Scientist: The target is a DUF2493 domain-containing protein from Arcobacteraceae.

Target sequence: MSNVAIIGSRDFKNKELLDTTMKKIKEQNDITKIISGGAKGADTIGVQWANKNNIETLVFYPDFKKHKRAYHFRNRQIVIQSDLIVAFWNGYSTGTKYTINFAKTLEKEVIVVKY

Starting minibinder: SLEKKLKKKYDKLDMKFVKILKEAEDLRDEVEENKGKKKKVKKLEKRKKELQKELEKILRKMNRLLRIMKVLGIEVSPQDLANGGLGKKSPYFN

A model of the two together, with the target as the first chain:
């Protein structure tokens, strides 16, 4: 039973790649929830995939009232709530890179799908 | 104490990391806004690469501190890492 984060770069648009990736993960893992940041790209496509597969979603929105760096701290919350992080990374996004690095620092399982 | 000193040093690096990360993100947006202005884009891309190198340096220092604290038996909670401010009195995180 795993909470699985789907994160990635905001320019990610490849629904087929995400579907193929997540089908393999679902075959190998019991997914309890899909965790998302609610952003454009991988976050949104991931929520759409979860909905099509009748998997509960949990979305962490940035709270700009609390932190001026709300995106960054929202990403940290996503990581600590997840057992597995699936990252669709364009190779350039620093936000996605740091989120992957933070996950590895906390010894979380990370699957990086470079596109 | 050594624990307090290591956590304070980590927090200072984390604060610097967060500031530079925001600057790098803003530069990426500025590059996108200035597509077609080749000379300006070249300057912005050079600065972006400099910030990325600095971010990598800071991450290595932070990871080294975490490894040291682990070896010394100093507890660092995941929630404190997520919030920022291992030393409780971070001016940005507490």
């Amino acid at each position: 039973m795993s909470n699985v984060a789907i994160i990635g770069s905001r320019d990610f648009k490849n629904k087929e790649l995400l579907d193929t990736t997540m089908k393999k993960i679902k075959e190998q893992n019991d997914i309890t929830k899909i965790i998302s940041g609610g952003a454009k790209g991988a976050d949104t496509i991931g929520v759409q995939w979860a909905n099509k597969n009748n998997i509960e979603t949990l979305v962490f929105y940035p709270d700009f009232k609390k932190h001026k760096r709300a995106y960054h701290f929202r990403n940290r919350q996503i990581v600590i709530q997840s057992d597995l992080i699936v990252a669709f990374w364009n190779g350039y996004s620093t936000g996605t890179k740091y989120t992957i690095n933070f996950a590895k620092t906390l010894e979380k399982e990370v699957i990086v799908v470079k596109y | 104490s050594l624990e307090k000193k290591l956590k304070k040093k980590y927090d200072k690096l984390d604060m610097k990391f967060v500031k530079i990360l925001k600057e790098a993100e803003d530069l990426r947006d500025e590059v996108e806004e200035n597509k077609g202005k080749k000379k300006k884009v070249k300057k912005l891309e050079k600065r972006k690469k400099e910030l990325q190198k600095e971010l990598e340096k800071i991450l290595r220092k932070m990871n080294r501190l975490l490894r040291i604290m682990k070896v010394l038996g100093i507890e660092v909670s995941p929630q404190d890492l997520a919030n920022g401010g291992l030393g409780k009195k971070s001016p940005y995180f507490n």

Colleague: Every structure and outcome here is predicted, not measured.

Scientist: The first candidate puts leucine in place of the binder's Phe17 and tryptophan in place of Arg28. Is binding up, down or flat?

Colleague: Down, by prediction, so the start remains the parent. Leu17 still rests on target Tyr98. Trp28 lies against target Arg10 and Asp11, removing a close pairing of positive charges, but the binder shifts and loses contacts with target Arg69, Phe73 and Arg76 while gaining others. Either replacement could be responsible.

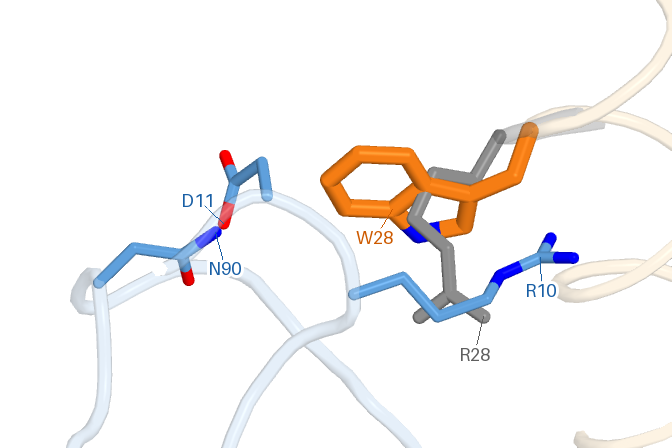
Tryptophan in place of Arg28 near target Arg10, Asp11 and Asn90, with the parent laid onto the new pose (old side chain gray, new orange, target blue). Only one of the repeated predictions is pictured each time, with dashes for its possible hydrogen bonds; the text counts only contacts that most of the models share.

Scientist: Would alanine in place of Leu81 and aspartate in place of Gly84 hurt the binder's grip?

Colleague: Yes, predicted binding weakens greatly, and no reliable pose emerges. The parent's Leu81 nestles against target Phe102, which alanine may be too short to reach. Aspartate could also strain the glycine's loop.

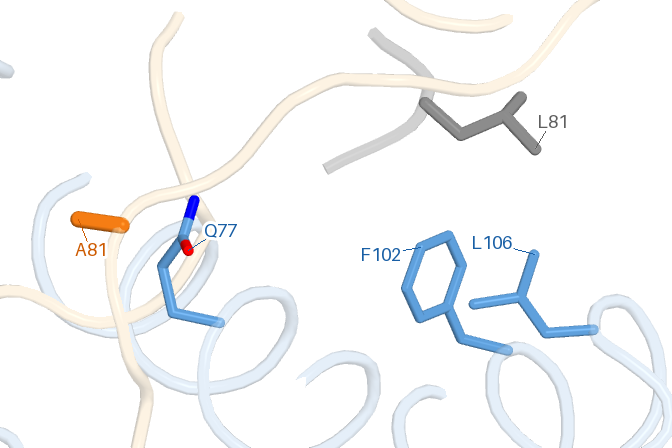
Alanine in place of Leu81, laid onto the parent's pose, with target Gln77, Phe102 and Leu106.

Scientist: Is the interaction likely to be reinforced by phenylalanine in place of binder Gln79 and leucine in place of Ala82?

Colleague: No, it is predicted to be badly undermined, leaving the pose uncertain. Gln79 only grazes the target, but Ala82 fits against target Arg76 and Ile80, perhaps without room for leucine.

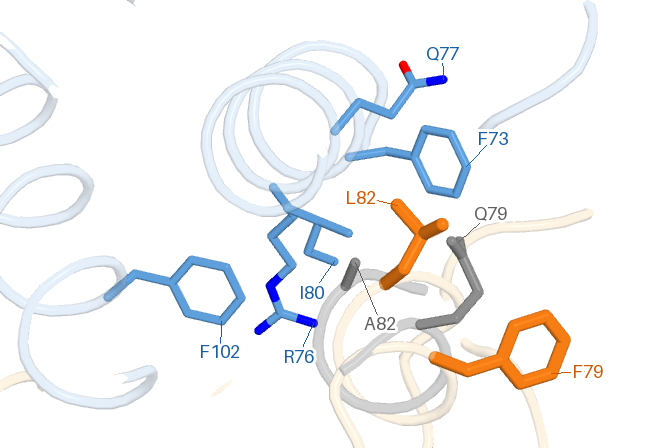
Leucine in place of Ala82 and phenylalanine in place of Gln79, near target Arg76, Gln77 and Ile80.

Scientist: So if I put histidine in place of binder Glu25 and tryptophan in place of Ala82, does binding go down?

Colleague: Yes, computed binding drops steeply, with no dependable pose. Glu25 merely brushes target Thr94. Another loss with a bulky residue at binder position 82 suggests crowding, though neither candidate isolates that replacement.

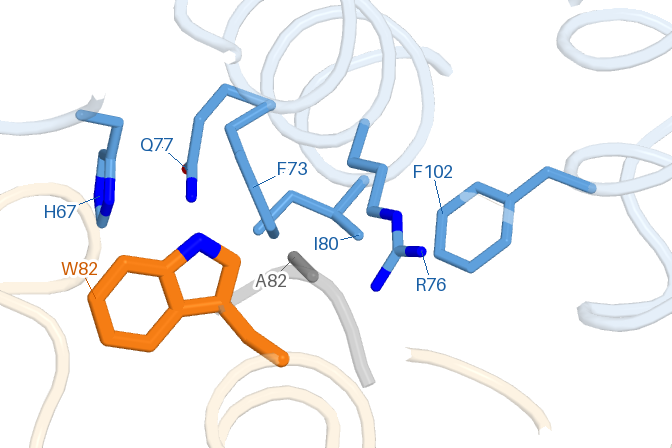
Tryptophan in place of Ala82, laid onto the parent's pose, near target Phe73, Arg76 and Ile80.

Scientist: With serine in place of Lys22 and aspartate in place of Glu56, is the binder stronger or weaker than the parent?

Colleague: Neither, it is predicted to be about on par, so the parent stays. Ser22 touches target Arg69 as lysine does. Asp56, though shorter, preserves the salt bridge to target Lys97 and adds a hydrogen bond to Tyr98.

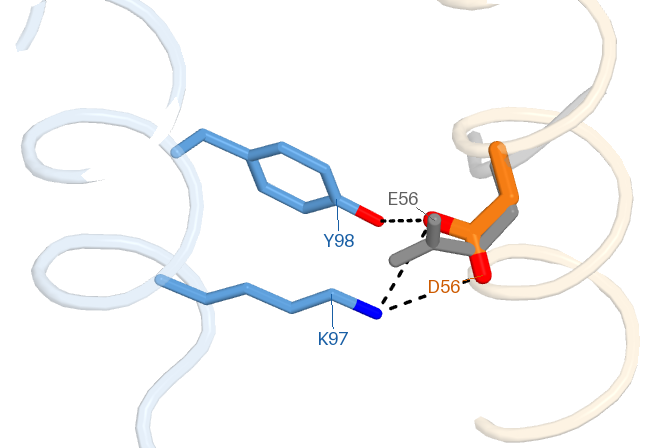
Aspartate in place of Glu56, with target Lys97 and Tyr98.

Scientist: What do tryptophan in place of binder Asp14 and leucine in place of Glu25 do to the strength of the complex?

Colleague: They weaken it severely in the prediction, and the binder cannot be placed confidently. Losing Asp14's salt bridge to target Arg76 is a plausible cause, although Leu25 may contribute.

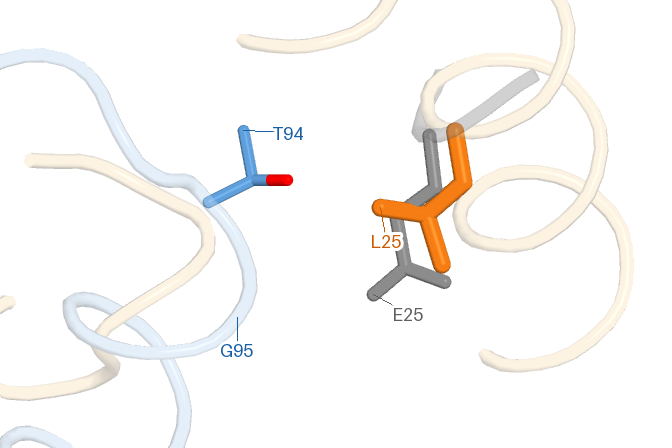
Leucine in place of Glu25, laid onto the parent's pose, with target Thr94 and Gly95.

Scientist: Up, down or flat: binding with methionine in place of binder Glu25 and glutamate in place of Arg28?

Colleague: Far up, by prediction, and this becomes the parent. Arg28 sits near target Arg10, so reversing its charge probably relieves repulsion. Glu28 settles against the target's Tyr92, Ser93 and Thr94, hydrogen bonding to the threonine's side chain and backbone. Met25 meets target Gly95, and binder Glu45 and Lys48 gain hydrogen bonds to target Tyr92. A few contacts elsewhere go, and the replacements' contributions cannot be separated.

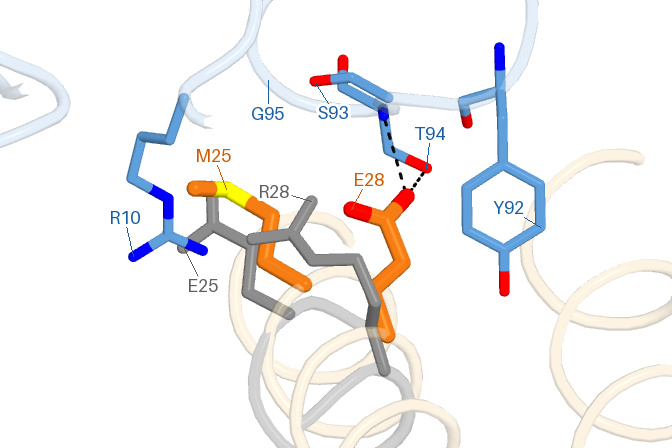
Glutamate in place of Arg28 and methionine in place of Glu25, with target Arg10 and Tyr92 through Gly95.

Scientist: Would glutamine in place of Leu21 and methionine in place of Glu56 hurt the binder's grip?

Colleague: Yes, modelled binding is much weaker, with no trustworthy pose. Glutamine puts a polar group where leucine lies against target Thr94 and Tyr98, and uncharged methionine cannot keep the salt bridge to target Lys97. Both may be costly.

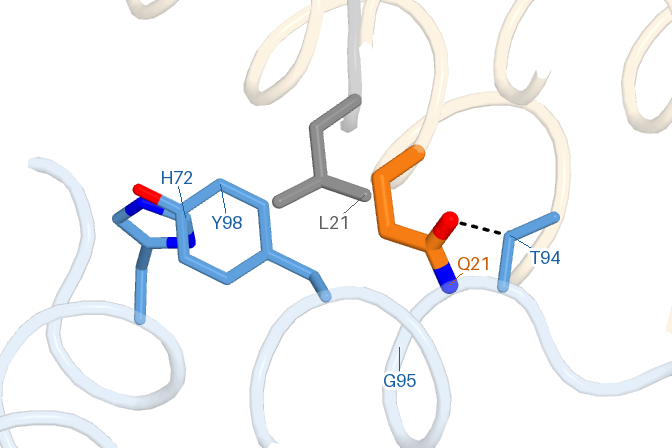
Glutamine in place of Leu21, near target His72, Thr94 and Tyr98.

Scientist: Are phenylalanine in place of binder Glu56 and tryptophan in place of the binder's own Tyr92 likely to reinforce the interaction?

Colleague: No, they are expected to undermine it greatly. The pose moves, and Phe56 meets target Leu106 instead of Lys97 and Tyr98. Trp92 finds no stable partner, whereas the parent's loop tyrosine holds target Lys68 and Arg69.

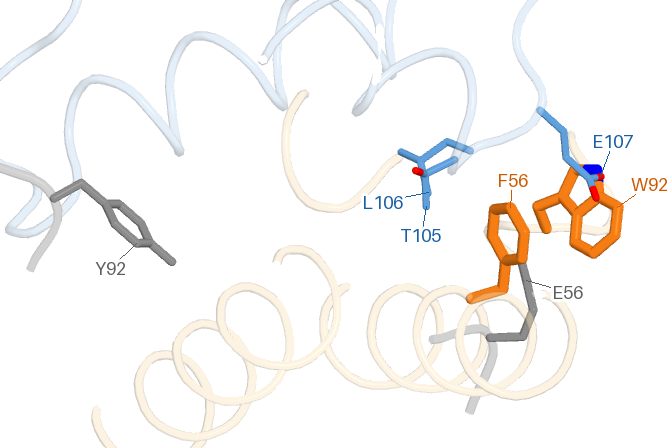
Tryptophan in place of binder Tyr92 and phenylalanine in place of Glu56, with target Thr105, Leu106 and Glu107 and the parent laid onto the new pose.

Scientist: So if I introduce valine in place of binder Lys22 and aspartate in place of Glu56, does binding go down?

Colleague: No, predicted binding goes up, and both carry into the new parent. Lys22 hardly reaches target Arg69, while Val22 rests on both Lys68 and Arg69 without bringing them another positive charge. Asp56 keeps the bonds to target Lys97 and Tyr98. Aspartate paired with serine is neutral, which points toward valine, but that comparison involves a different parent.

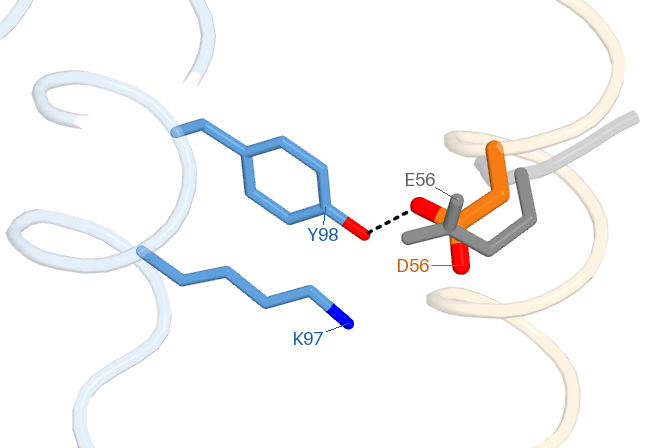
Aspartate in place of Glu56, beside target Lys97 and Tyr98.

Scientist: Is the binder stronger or weaker with threonine in place of Asp26 and phenylalanine in place of Leu55?

Colleague: Much weaker, as modelled, and its placement is unclear. Threonine gives up the salt bridge to target Lys68, and a rigid ring may not fit where Leu55 meets target Tyr98.

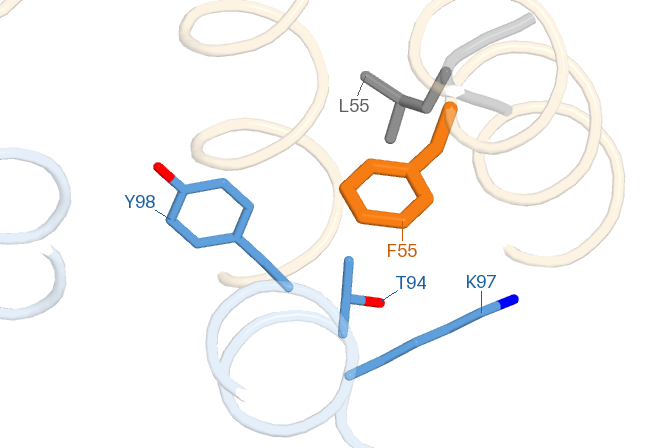
Phenylalanine in place of Leu55, with target Thr94, Lys97 and Tyr98.

Scientist: What do methionine in place of binder Phe17 and phenylalanine in place of Lys48 do to the complex?

Colleague: They sharply reduce its predicted strength. Met17 still touches target Tyr98, while Phe48 leans on target Tyr92 but cannot donate lysine's hydrogen bond to its backbone. Binder Glu28 also loses contact with target Tyr92 and Ser93, suggesting a looser hold on that loop.

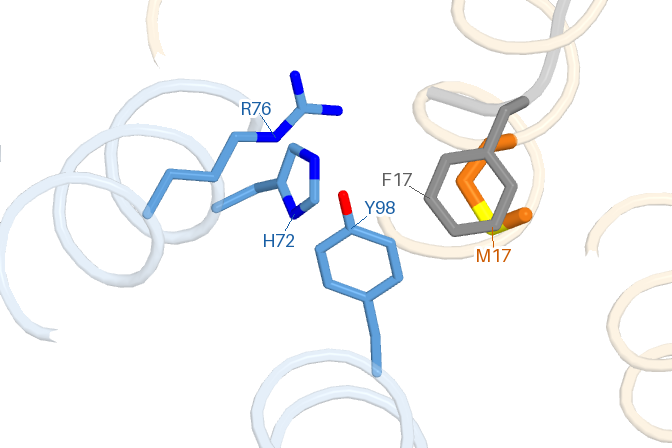
Methionine in place of Phe17, with target His72, Arg76 and Tyr98.

Scientist: With tyrosine in place of binder Asp29 and glutamine in place of Asn63, is binding up, down or flat?

Colleague: Far down in the prediction. Tyr29 trades a salt bridge with target Lys68 for contact with Arg10, and binder Glu45 loses its hydrogen bond to target Tyr92. The longer Gln63 gains one to target Thr105, apparently too little compensation.

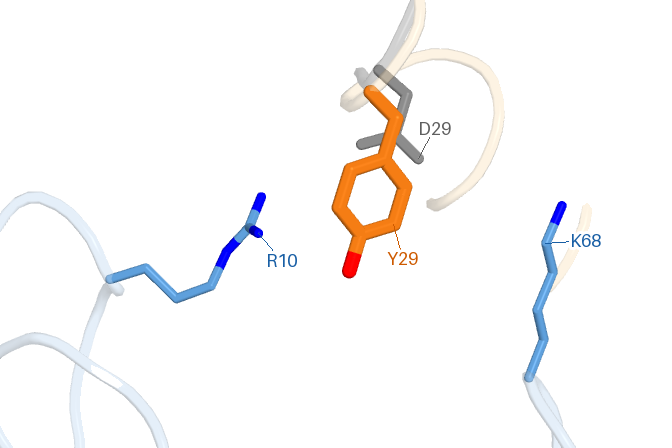
Tyrosine in place of Asp29, with target Arg10 and Lys68.

Scientist: Would alanine in place of Val22 and aspartate in place of Leu59 hurt the binder's grip?

Colleague: Yes, they are expected to weaken it. Ala22 loses target Arg69 and only skims Lys68. Leu59 lies against target Tyr98 and Asn101, whereas charged Asp59 scarcely reaches Asn101. Both probably sacrifice useful nonpolar contact.

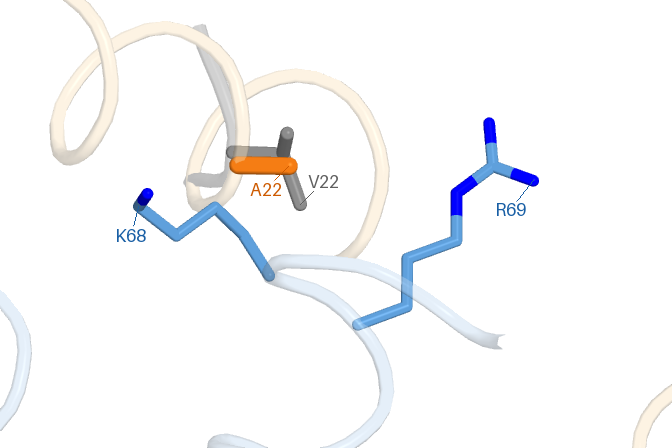
Alanine in place of Val22, with target Lys68 and Arg69.

Scientist: Is the interaction likely to be reinforced by proline in place of binder Leu21 and glutamine in place of Glu45?

Colleague: No, the modelled interaction suffers heavily. Proline may distort the first helix: the binder shifts, with Pro21 meeting target Gly95 instead of His72 and Tyr98. Gln45 loses glutamate's hold on target Tyr92.

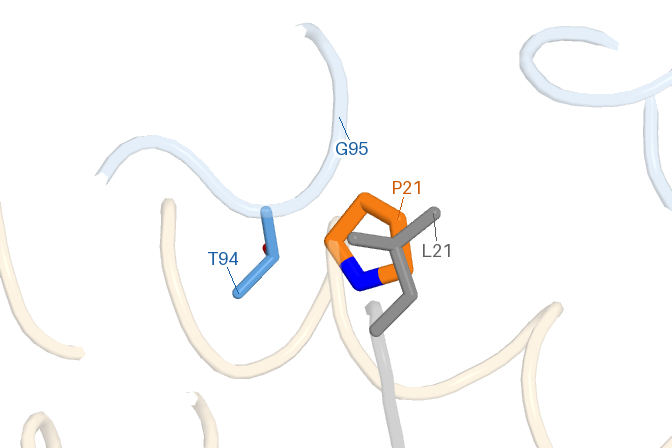
Proline in place of Leu21, with target Thr94 and Gly95 and the parent laid onto the new pose.

Scientist: So if I put lysine in place of binder Val22 and leucine in place of Gln79, does binding go down?

Colleague: Yes, predicted binding falls a long way. Lys22 keeps target Arg69, but binder positions 22, 25 and 26 stop packing against target Lys68, possibly through repulsion. Leu79 also forfeits a hydrogen bond to target Gln77 and most contact with Ile80.

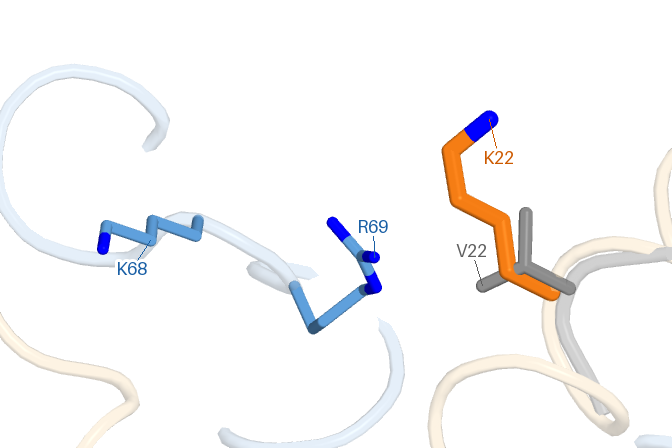
Lysine in place of Val22, with target Lys68 and Arg69.

Scientist: Which design comes out best?

Colleague: The parent carrying Val22, Met25, Glu28 and Asp56, predicted to bind far better than the start, with a confidently modelled interface.

Its sequence: SLEKKLKKKYDKLDMKFVKILVEAMDLEDEVEENKGKKKKVKKLEKRKKELQKELDKILRKMNRLLRIMKVLGIEVSPQDLANGGLGKKSPYFN

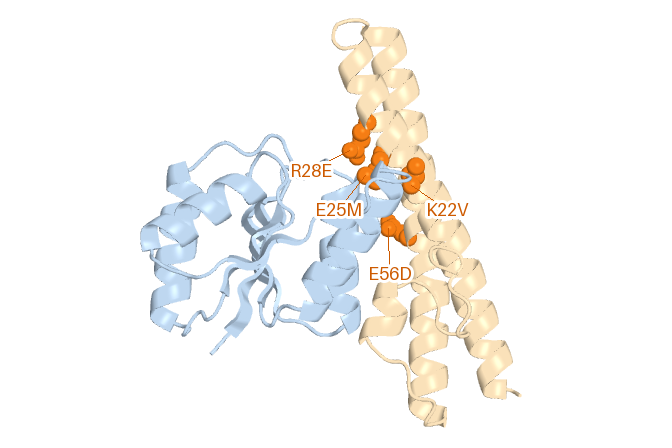
The final complex, target pale blue and binder pale orange, with side chains that differ from the start as orange spheres.

Scientist: What does this target want from a binder?

Colleague: The predictions favor acidic side chains facing its positive ones: binder Asp14 at target Arg76, Asp26 and Asp29 at target Lys68, and either acid at position 56 at target Lys97. They also favor hydrogen bonds from binder Glu28 to target Thr94, from Glu45 and Lys48 to target Tyr92, and from Gln79 to target Gln77.

For nonpolar contact, they favor binder Phe17, Leu21, Leu55 and Leu59 around target Tyr98, Val22 and Met25 beside target Lys68, and Leu81 against target Phe102. They argue against positive charge at binder positions 22 and 28, bulk at 82, proline in the first helix, polar replacements for those leucines, and swapping salt bridges for aromatic rings. Since the replacements come in pairs, each preference at a single position remains an inference.